The target was 4-hydroxybenzoyl-CoA thioesterase/acyl-CoA thioester hydrolase from Gammaproteobacteria.

Target sequence: MSEPFSIPIRVYIEDTDAGGIVYYVNYLKYMERARTELVRALGYDKPAMPQQGLLLVVHSAEVQYRRSAILDDQLRASASIGKLGRAAITFEQKIWRGDEIICEGVVKVACVDDASRKPCALPETIYQALKAASQ

Starting minibinder, 70 residues: MTEQERFQRDLDIVRRKLDDGGAEEFLRAYRRLAEPDNPTTAILRIEQDPNSPDIDDYVVTPSVEPDPRN

The predicted pose of the binder on its target:
């Protein structure tokens, strides 16, 4: 399948700044929602990770802003797995308006142990689901 | 702290670091993205600070580059 997972995003007034465009941090929120919904679609209950003493945290990200979005724009936020490690997932993400990419991101998310705050292995179930999805 | 509260805090950290005045070129380029003939891409690089024991300390590096879609 050539089309990556995506979710629809409607731009609401709360997403825009005084200049009438989506404020740059809100694209990060859209990307986070897309990652959350991808993991949910793979059958993994994300709230169960805190019960296991684990957190998914952003290790690094590079975001490119190419065009603005405005109130009432219909966007789609995509997420695909670019690289999968035992303790980290690198997502490749795009924000689309129609056929146009207006924002892109490469986001590395690390699994960390909540108590020690150190990297730890992804739970086996999520790792296998992500591995299957990345093939 | 919930993952949602943690994520919101991380977003606030990114915003604060850009608001400290070192990001004026990025912010100007960002606002110009609304212009139909804008020739640039605004770029934000975010990474955990390798010199900090706090996993919530980030280095935020704004930049501006030519739009690769020319």
């Amino acid at each position: 399948m050539s089309e990556p997972f995506s979710i629809p995003i409607r731009v609401y007034i709360e997403d825009t700044d005084a200049g009438g465009i989506v404020y740059y941090v809100n694209y990060l929120k859209y990307m986070e929602r897309a990652r959350t919904e991808l993991v949910r679609a793979l059958g993994y209950d994300k709230p169960a990770m805190p019960q296991q003493g684990l957190l998914l945290v952003v290790h690094s990200a590079e975001v490119q802003y190419r065009r603005s979005a405005i109130l009432d724009d219909q966007l789609r936020a995509s997420a695909s797995i670019g690289k999968l490690g035992r303790a980290a997932i690198t997502f490749e993400q795009k924000i689309w308006r129609g056929d146009e990419i207006i924002c892109e991101g490469v986001v590395k998310v690390a699994c960390v142990d909540d108590a020690s705050r150190k990297p730890c292995a992804l739970p086996e179930t999520i790792y296998q689901a992500l591995k299957a999805a990345s093939q | 702290m919930t993952e949602q509260e943690r994520f919101q805090r991380d977003l606030d950290i990114v915003r604060r670091k850009l608001d400290d005045g070192g990001a004026e070129e990025f912010l100007r380029a960002y606002r110009r993205l609304a212009e139909p003939d804008n020739p640039t891409t605004a770029i934000l690089r975010i990474e955990q600070d390798p010199n900090s024991p706090d996993i919530d300390d980030y280095v935020v590096t704004p930049s501006v580059e030519p739009d690769p879609r020319n």

All structures and outcomes were computed rather than measured, so every effect on binding is a prediction.

Trial 1 introduced R6P/I43T into the starting design, the first incumbent. Binder R6, in helix 1, lay against target V57 and near the similarly charged R117, while binder I43, in strand 1, contacted target E62 and Q64. The variant was predicted to bind about as well and was not retained. P6 made no lasting contact, and T43 kept only target E62. Relief of charge repulsion may have offset the lost packing.

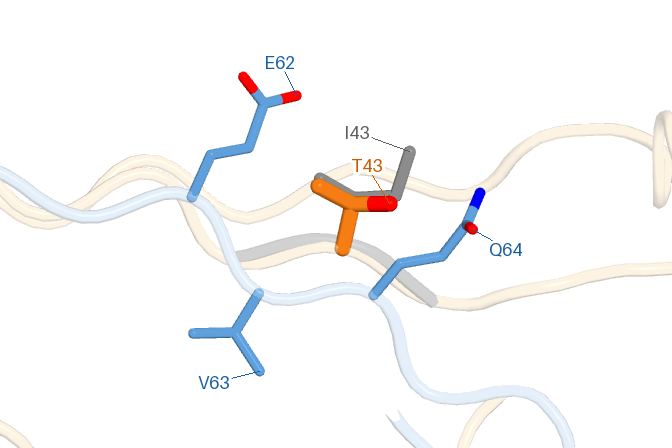
I43T beside target E62, V63 and Q64, with the old side chain gray, the new one orange and target residues blue. These views use one predicted model apiece and draw its polar contacts as dashes; the text counts only contacts that most of the models share.

Trial 2 tested L18Q/R31F. Binder L18, in helix 1, rested on target Y24, and binder R31, in helix 2, only grazed target I21. The pair was predicted to destabilize the complex and was discarded. Q18 lost hold of the target, while F31 met target Y65, R66 and R67. The binder settled differently, with its F7 and L11 giving up contacts along the target helix. Either the polar residue at 18 or rearrangement around the new ring could have been responsible.

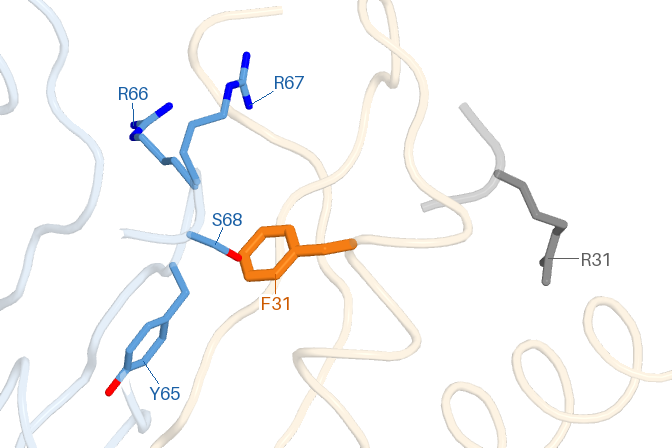
R31F near target Y65, R66, R67 and S68, with the old binder superposed on the new pose.

Trial 3 made L11Q/R31F. Binder L11, in helix 1, had contacted target L28 and K29, whereas binder R31 had skimmed target I21. This design was predicted to bind far worse than the incumbent. Q11 disengaged, and F31 again reached target Y65, R66 and R67 in an altered pose. Because R31F was shared with trial 2, the larger penalty suggested that a nonpolar side chain mattered more at binder position 11 than at 18.

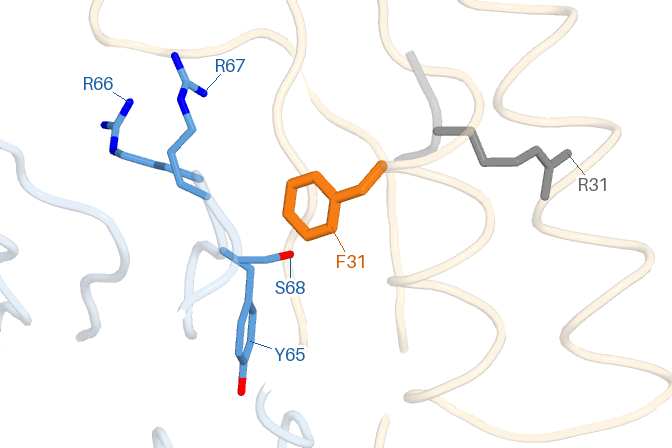
R31F and target Y65 through S68, with the old binder overlaid on the new pose.

In trial 4, F26R/Y30F changed two aromatics of helix 2. Both had touched target Y24 and Y65, and binder Y30 also contacted target I21 and hydrogen-bonded to the backbone of V22 and Y24. The mutations were predicted to destabilize the complex greatly and were rejected. R26 found no stable partner, and F30 was left with a backbone hydrogen bond to target S68. Loss of the aromatic cluster and of the tyrosine hydroxyl was the likely cause, although their shares could not be separated.

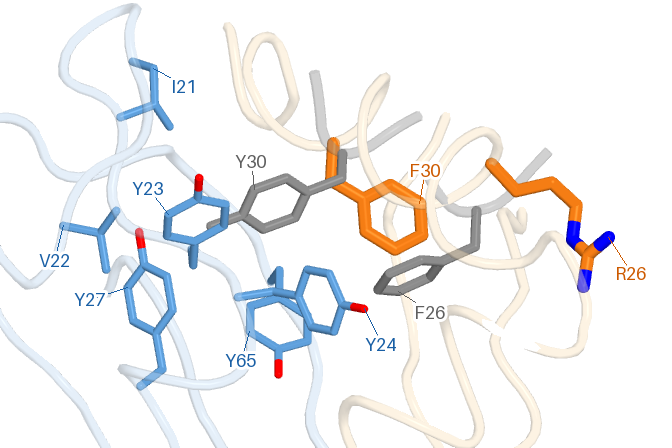
F26R/Y30F among target I21, V22, Y23, Y24, Y27 and Y65.

Trial 5, F26E/I43L, altered the binder ring lying against target Y24 and Y65 and the strand residue beside target E62 and Q64. The variant was predicted to bind worse, so the incumbent stood. L43 preserved the contacts of isoleucine, but E26 engaged neither tyrosine. This pointed to position 26, where a charged group would be a poor match for an aromatic surface, though F26E was not tested alone.

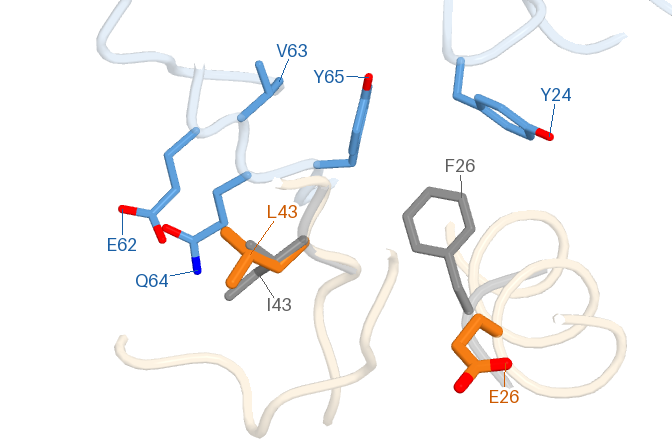
F26E/I43L with target Y24 and E62 through Y65.

Trial 6 examined E3Y/A34Q. Binder E3, in helix 1, hydrogen-bonded to the backbone of target L56, and binder loop residue A34 lightly brushed target I21 and S68. The design was predicted to bind better and became the incumbent. Y3 lay against target E32 and hydrogen-bonded to it and to K46, while Q34 contacted target I21 and made a backbone hydrogen bond to S68. Binder D56 also gained a salt bridge to target R117. The longer reach of both side chains may have helped, but neither could be credited individually.

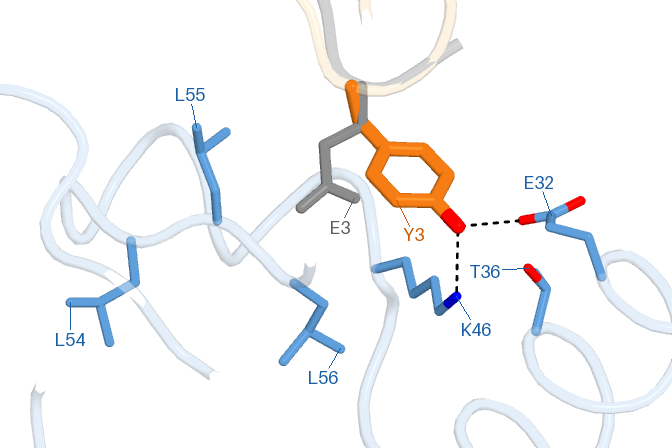
E3Y with target E32, T36, K46 and L56.

Trial 7 made the single mutation Y3Q, replacing the tyrosine bonded to target E32 and K46. Predicted binding was essentially unchanged, and Y3 stayed. Q3 hydrogen-bonded to the backbone of target L56, as glutamate had, and binder R31 formed a salt bridge with target D17. Position 3 apparently had alternative polar partners of similar value.

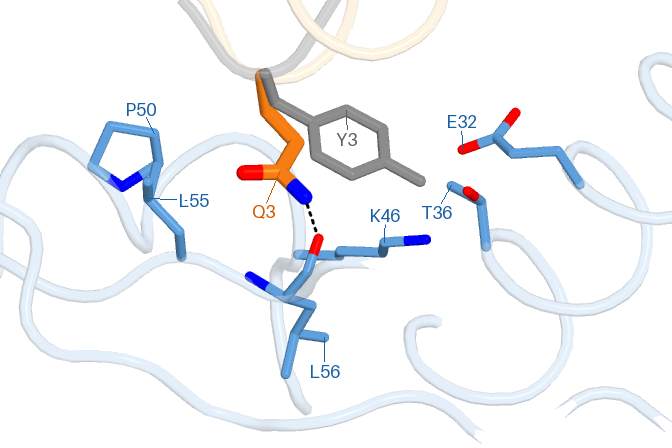
Y3Q near target E32, K46, L55 and L56.

Trial 8 exchanged two arginines through R15K/R69K. Binder R15, in helix 1, leaned on target Y23, while binder R69, in the terminal loop, lay against the positive target R66 and hydrogen-bonded to the backbone of I101. The complex was predicted to be about equally stable, and the arginines were kept. K15 only skimmed target Y24 and V25, and K69 scarcely reached target R66, suggesting that the original contacts contributed little overall.

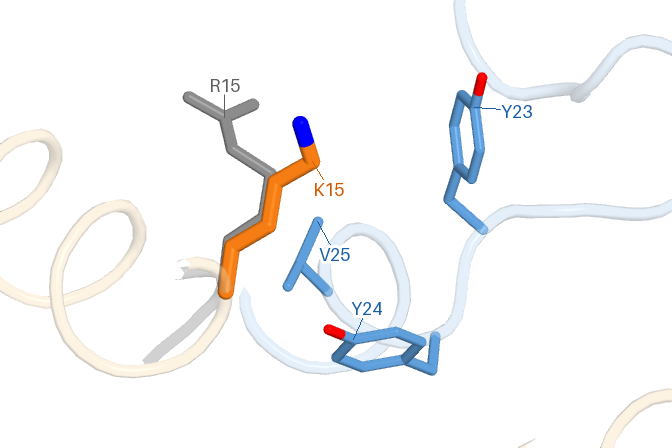
R15K beside target Y23, Y24 and V25.

Trial 9 introduced L18V/T41V. Binder L18 contacted target Y24, and binder T41, in strand 1, touched target Q64 and R66 while hydrogen-bonding to Q64. Together the mutations were predicted to stabilize the complex, and both were carried forward. Each valine kept its predecessor's packing partners, although the hydrogen bond disappeared, as did the salt bridge from binder D56 to target R117. Valine generally suits a strand, but the contacts did not explain the gain.

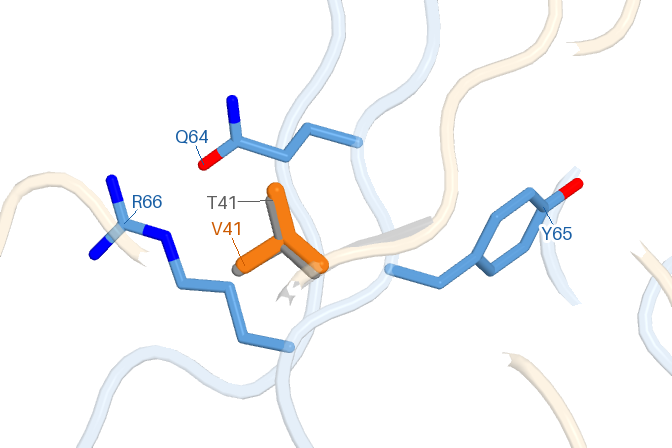
T41V alongside target Q64, Y65 and R66.

In trial 10, E47T/D67S removed two acidic groups. Binder E47, in strand 1, sat at the fringe of target H59 and S60, and binder loop residue D67 formed a salt bridge with target R67. The variant was predicted to bind much like the incumbent and was set aside. T47 settled against target S60, whereas S67 had no persistent partner. The salt bridge was probably dispensable, or else balanced by the new packing.

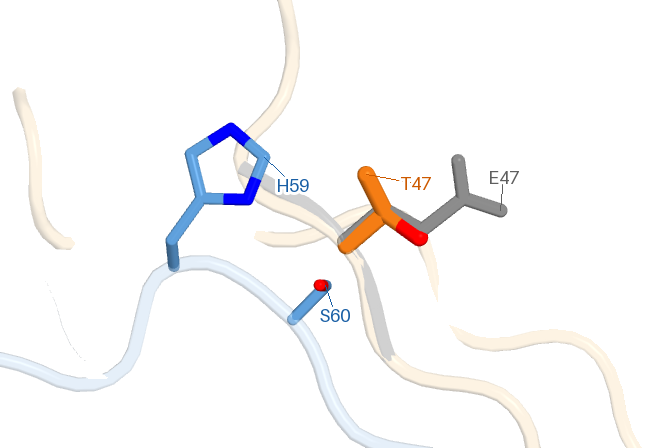
E47T next to target H59 and S60.

Trial 11 tested Y30V/L44F. Binder Y30 nestled among target I21, Y24 and Y65 and bonded to the backbone of V22 and Y24. Binder L44, in strand 1, touched the same tyrosines and paired with the backbone of target V63. The design was predicted to bind far worse and was dropped. V30 made only glancing contact, while F44 kept the backbone pairing and added packing with target L28 and V63. Loss of the binder tyrosine's bulk and hydrogen bonds probably dominated, though crowding by F44 could not be excluded.

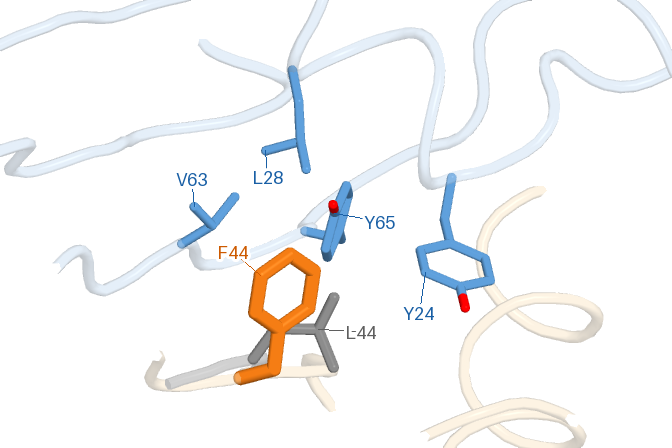
L44F among target Y24, L28, V63 and Y65.

Trial 12 was the reversion Q34A, at a residue that contacted target I21 and made a backbone hydrogen bond to S68. No appreciable change in stability was predicted, and Q34 remained. A34 merely brushed target S68, and the salt bridge between binder D56 and target R117 returned. Glutamine therefore seemed unnecessary in this background.

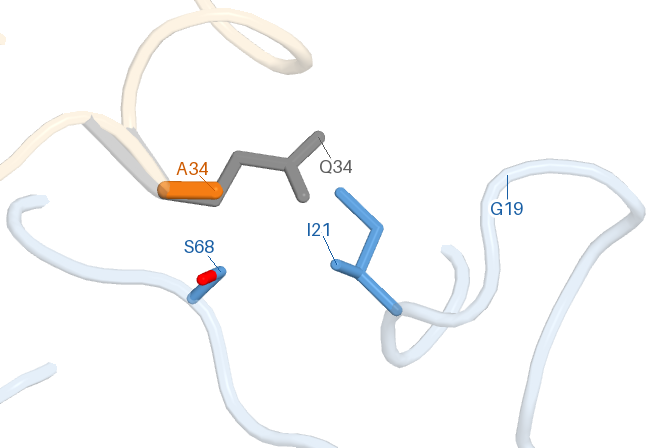
Q34A near target G19, I21 and S68.

Trial 13, D19E, lengthened a helix 1 side chain that hydrogen-bonded to target Y23 and Y24. The variant was predicted to bind comparably and was not adopted. E19 bonded to both tyrosines, which suggested that either length could place a carboxylate within their reach.

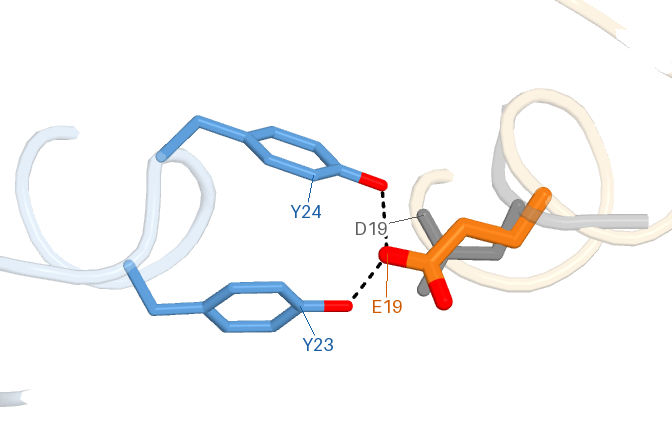
D19E with target Y23 and Y24.

Trial 14 made D10L in helix 1, where the aspartate had no consistent contact with the target. The mutation was predicted to stabilize the complex and entered the incumbent. L10 reached target V58, and binder V14 gained contact with target L28. Binder Y3 traded target K46 for A48, and binder D67 lost its salt bridge. Replacing a charge with a nonpolar side chain probably extended the hydrophobic face of the helix, and here the gain belonged to a single mutation.

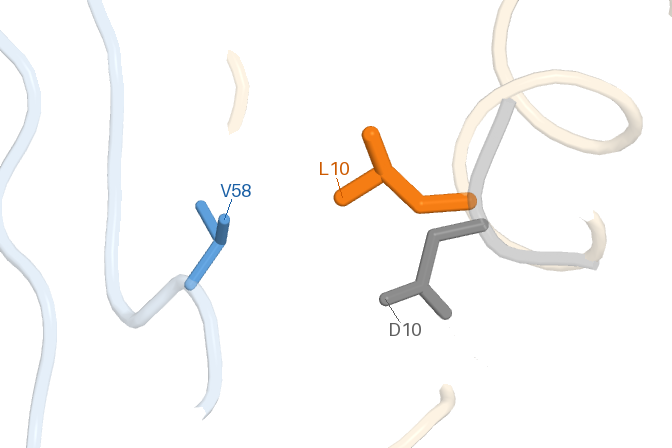
D10L beside target V58.

Trial 15 applied L10W/L44M. Binder L10 touched target V58, while binder L44 contacted target Y24 and paired with the backbone of V63. The resulting design was predicted to bind worse, so both leucines stayed. The old contacts persisted, with W10 adding target L28 and M44 adding target Y65, so the contacts alone did not account for the result. The bulk of tryptophan or the flexibility of methionine may have carried a cost.

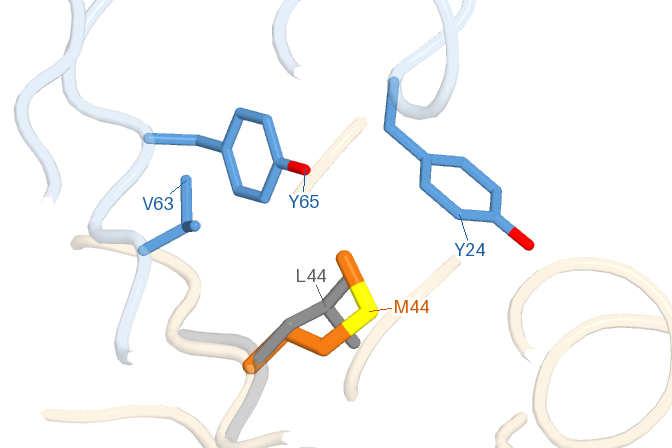
L44M with target Y24, V63 and Y65.

Trial 16 was the reversion Y3E. Binder Y3 then hydrogen-bonded to target E32 and lay against both E32 and A48. Predicted binding hardly moved, and the incumbent kept its tyrosine. E3 recovered the bond to the backbone of target L56, and binder D67 again paired with target R67. Neither mutation from trial 6 had thus proved necessary when reverted alone in a later background, leaving the source of that gain unresolved.

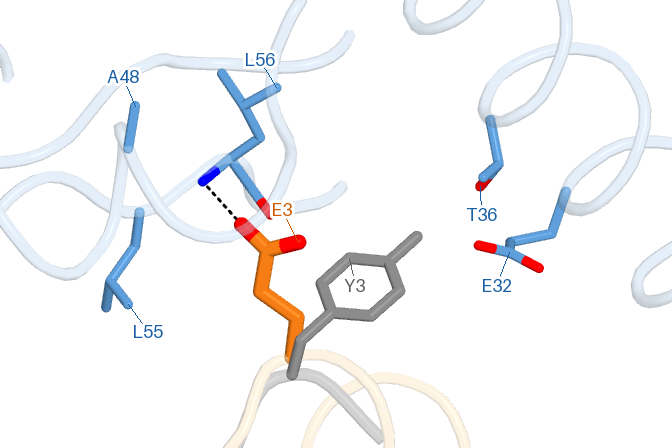
Y3E near target E32, A48, L55 and L56.

Trial 17 placed R69W in the terminal loop, where the binder arginine had rested against the likewise positive target R66. The mutation was predicted neither to stabilize nor to destabilize the complex appreciably, and it was not kept. W69 still contacted target R66, now without the opposing positive charge, which implied that repulsion at this site had cost little.

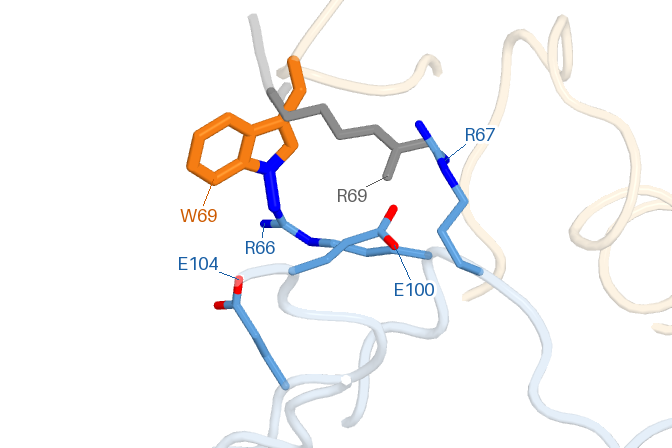
R69W with target R66, R67, E100 and E104.

Trial 18 tested R15K alone, at the helix 1 position adjoining target Y23. The variant was predicted to bind about as well as the incumbent, which was retained. K15 contacted target Y23 and V25, and binder Y3 picked up target P47. The aliphatic stem of either basic residue could apparently serve here.

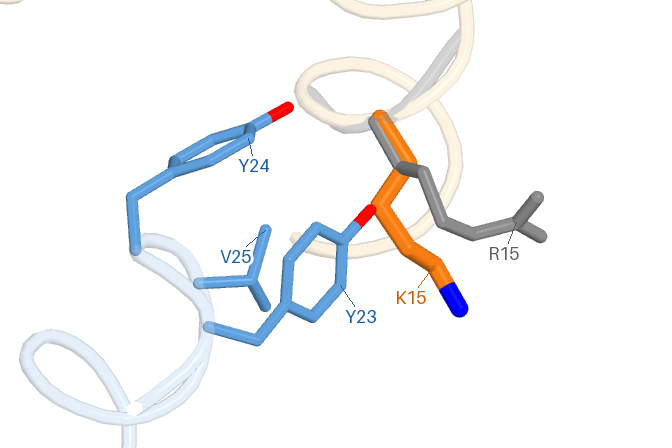
R15K alongside target Y23, Y24 and V25.

Trial 19 changed both ends of strand 1 with V41K/Q48M. Binder V41 touched target R66, and binder Q48 lay against target H59 and paired with its backbone. The predicted stability was similar, and neither mutation was adopted. K41 contacted target Q64 and R66, hydrogen-bonding to the former but bringing positive charge near the latter. M48 preserved the pairing and added target V57. Gains and repulsion may have cancelled, or these side chains may have mattered less than the strand backbone.

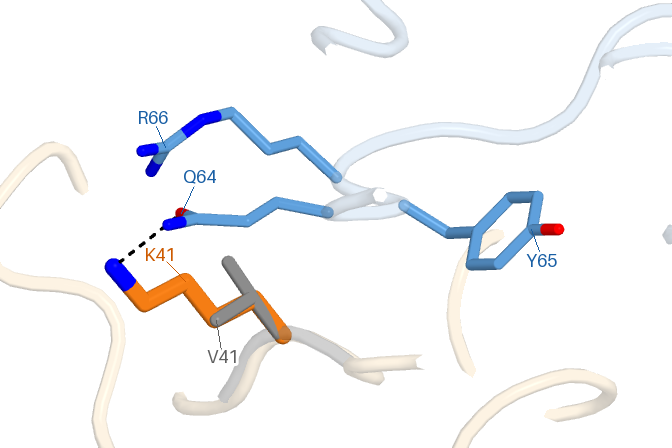
V41K beside target Q64, Y65 and R66.

The best design in the series was the incumbent from trial 14. It carried E3Y/D10L/L18V/A34Q/T41V and was predicted to bind far better than the starting design, with a confidently modelled interface.

Final sequence: MTYQERFQRLLDIVRRKVDDGGAEEFLRAYRRLQEPDNPTVAILRIEQDPNSPDIDDYVVTPSVEPDPRN

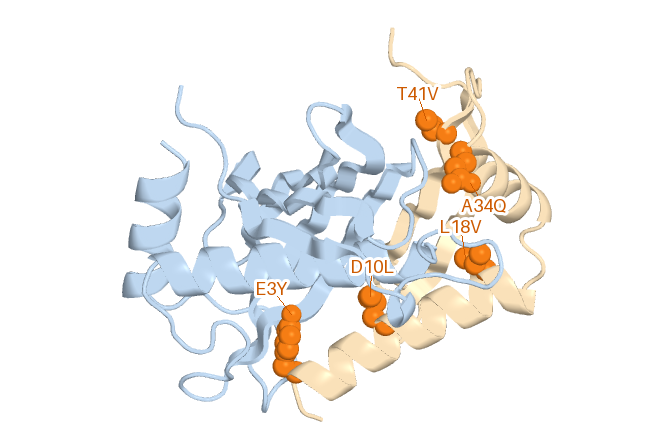
The whole final complex, with the target pale blue, the binder pale orange and side chains that differ from the start as orange spheres.

Overall, the predictions favored a binder that paired with a target strand and covered the neighboring nonpolar surface. Binder A42, L44, I46 and Q48 made backbone hydrogen bonds to target Y65, V63, A61 and H59, respectively. In helix 2, the preferred residues were the aromatic F26 and Y30, which met target Y24 and Y65, with Y30 also bonding to the target backbone. In helix 1, the models favored aliphatic side chains of moderate size: L10 against target V58, L11 against target L28 and K29, and valine or leucine at 18 against target Y24. A carboxylate of either length at binder position 19 suited target Y23 and Y24.

Binder positions 3, 15, 34, 47, 67 and 69 tolerated the substitutions tried, and outlying salt bridges came and went without tracking predicted binding. The predictions disfavored variants with a charge at binder position 26, glutamine at 11 or 18, a replacement for Y30, phenylalanine at 31, tryptophan at 10, or phenylalanine or methionine at 44, although each was tested only alongside another mutation. Additional contacts from larger side chains were no assurance of better predicted binding. The clearest computed gain came from replacing an unengaged charge with a leucine that could reach the target's hydrophobic surface.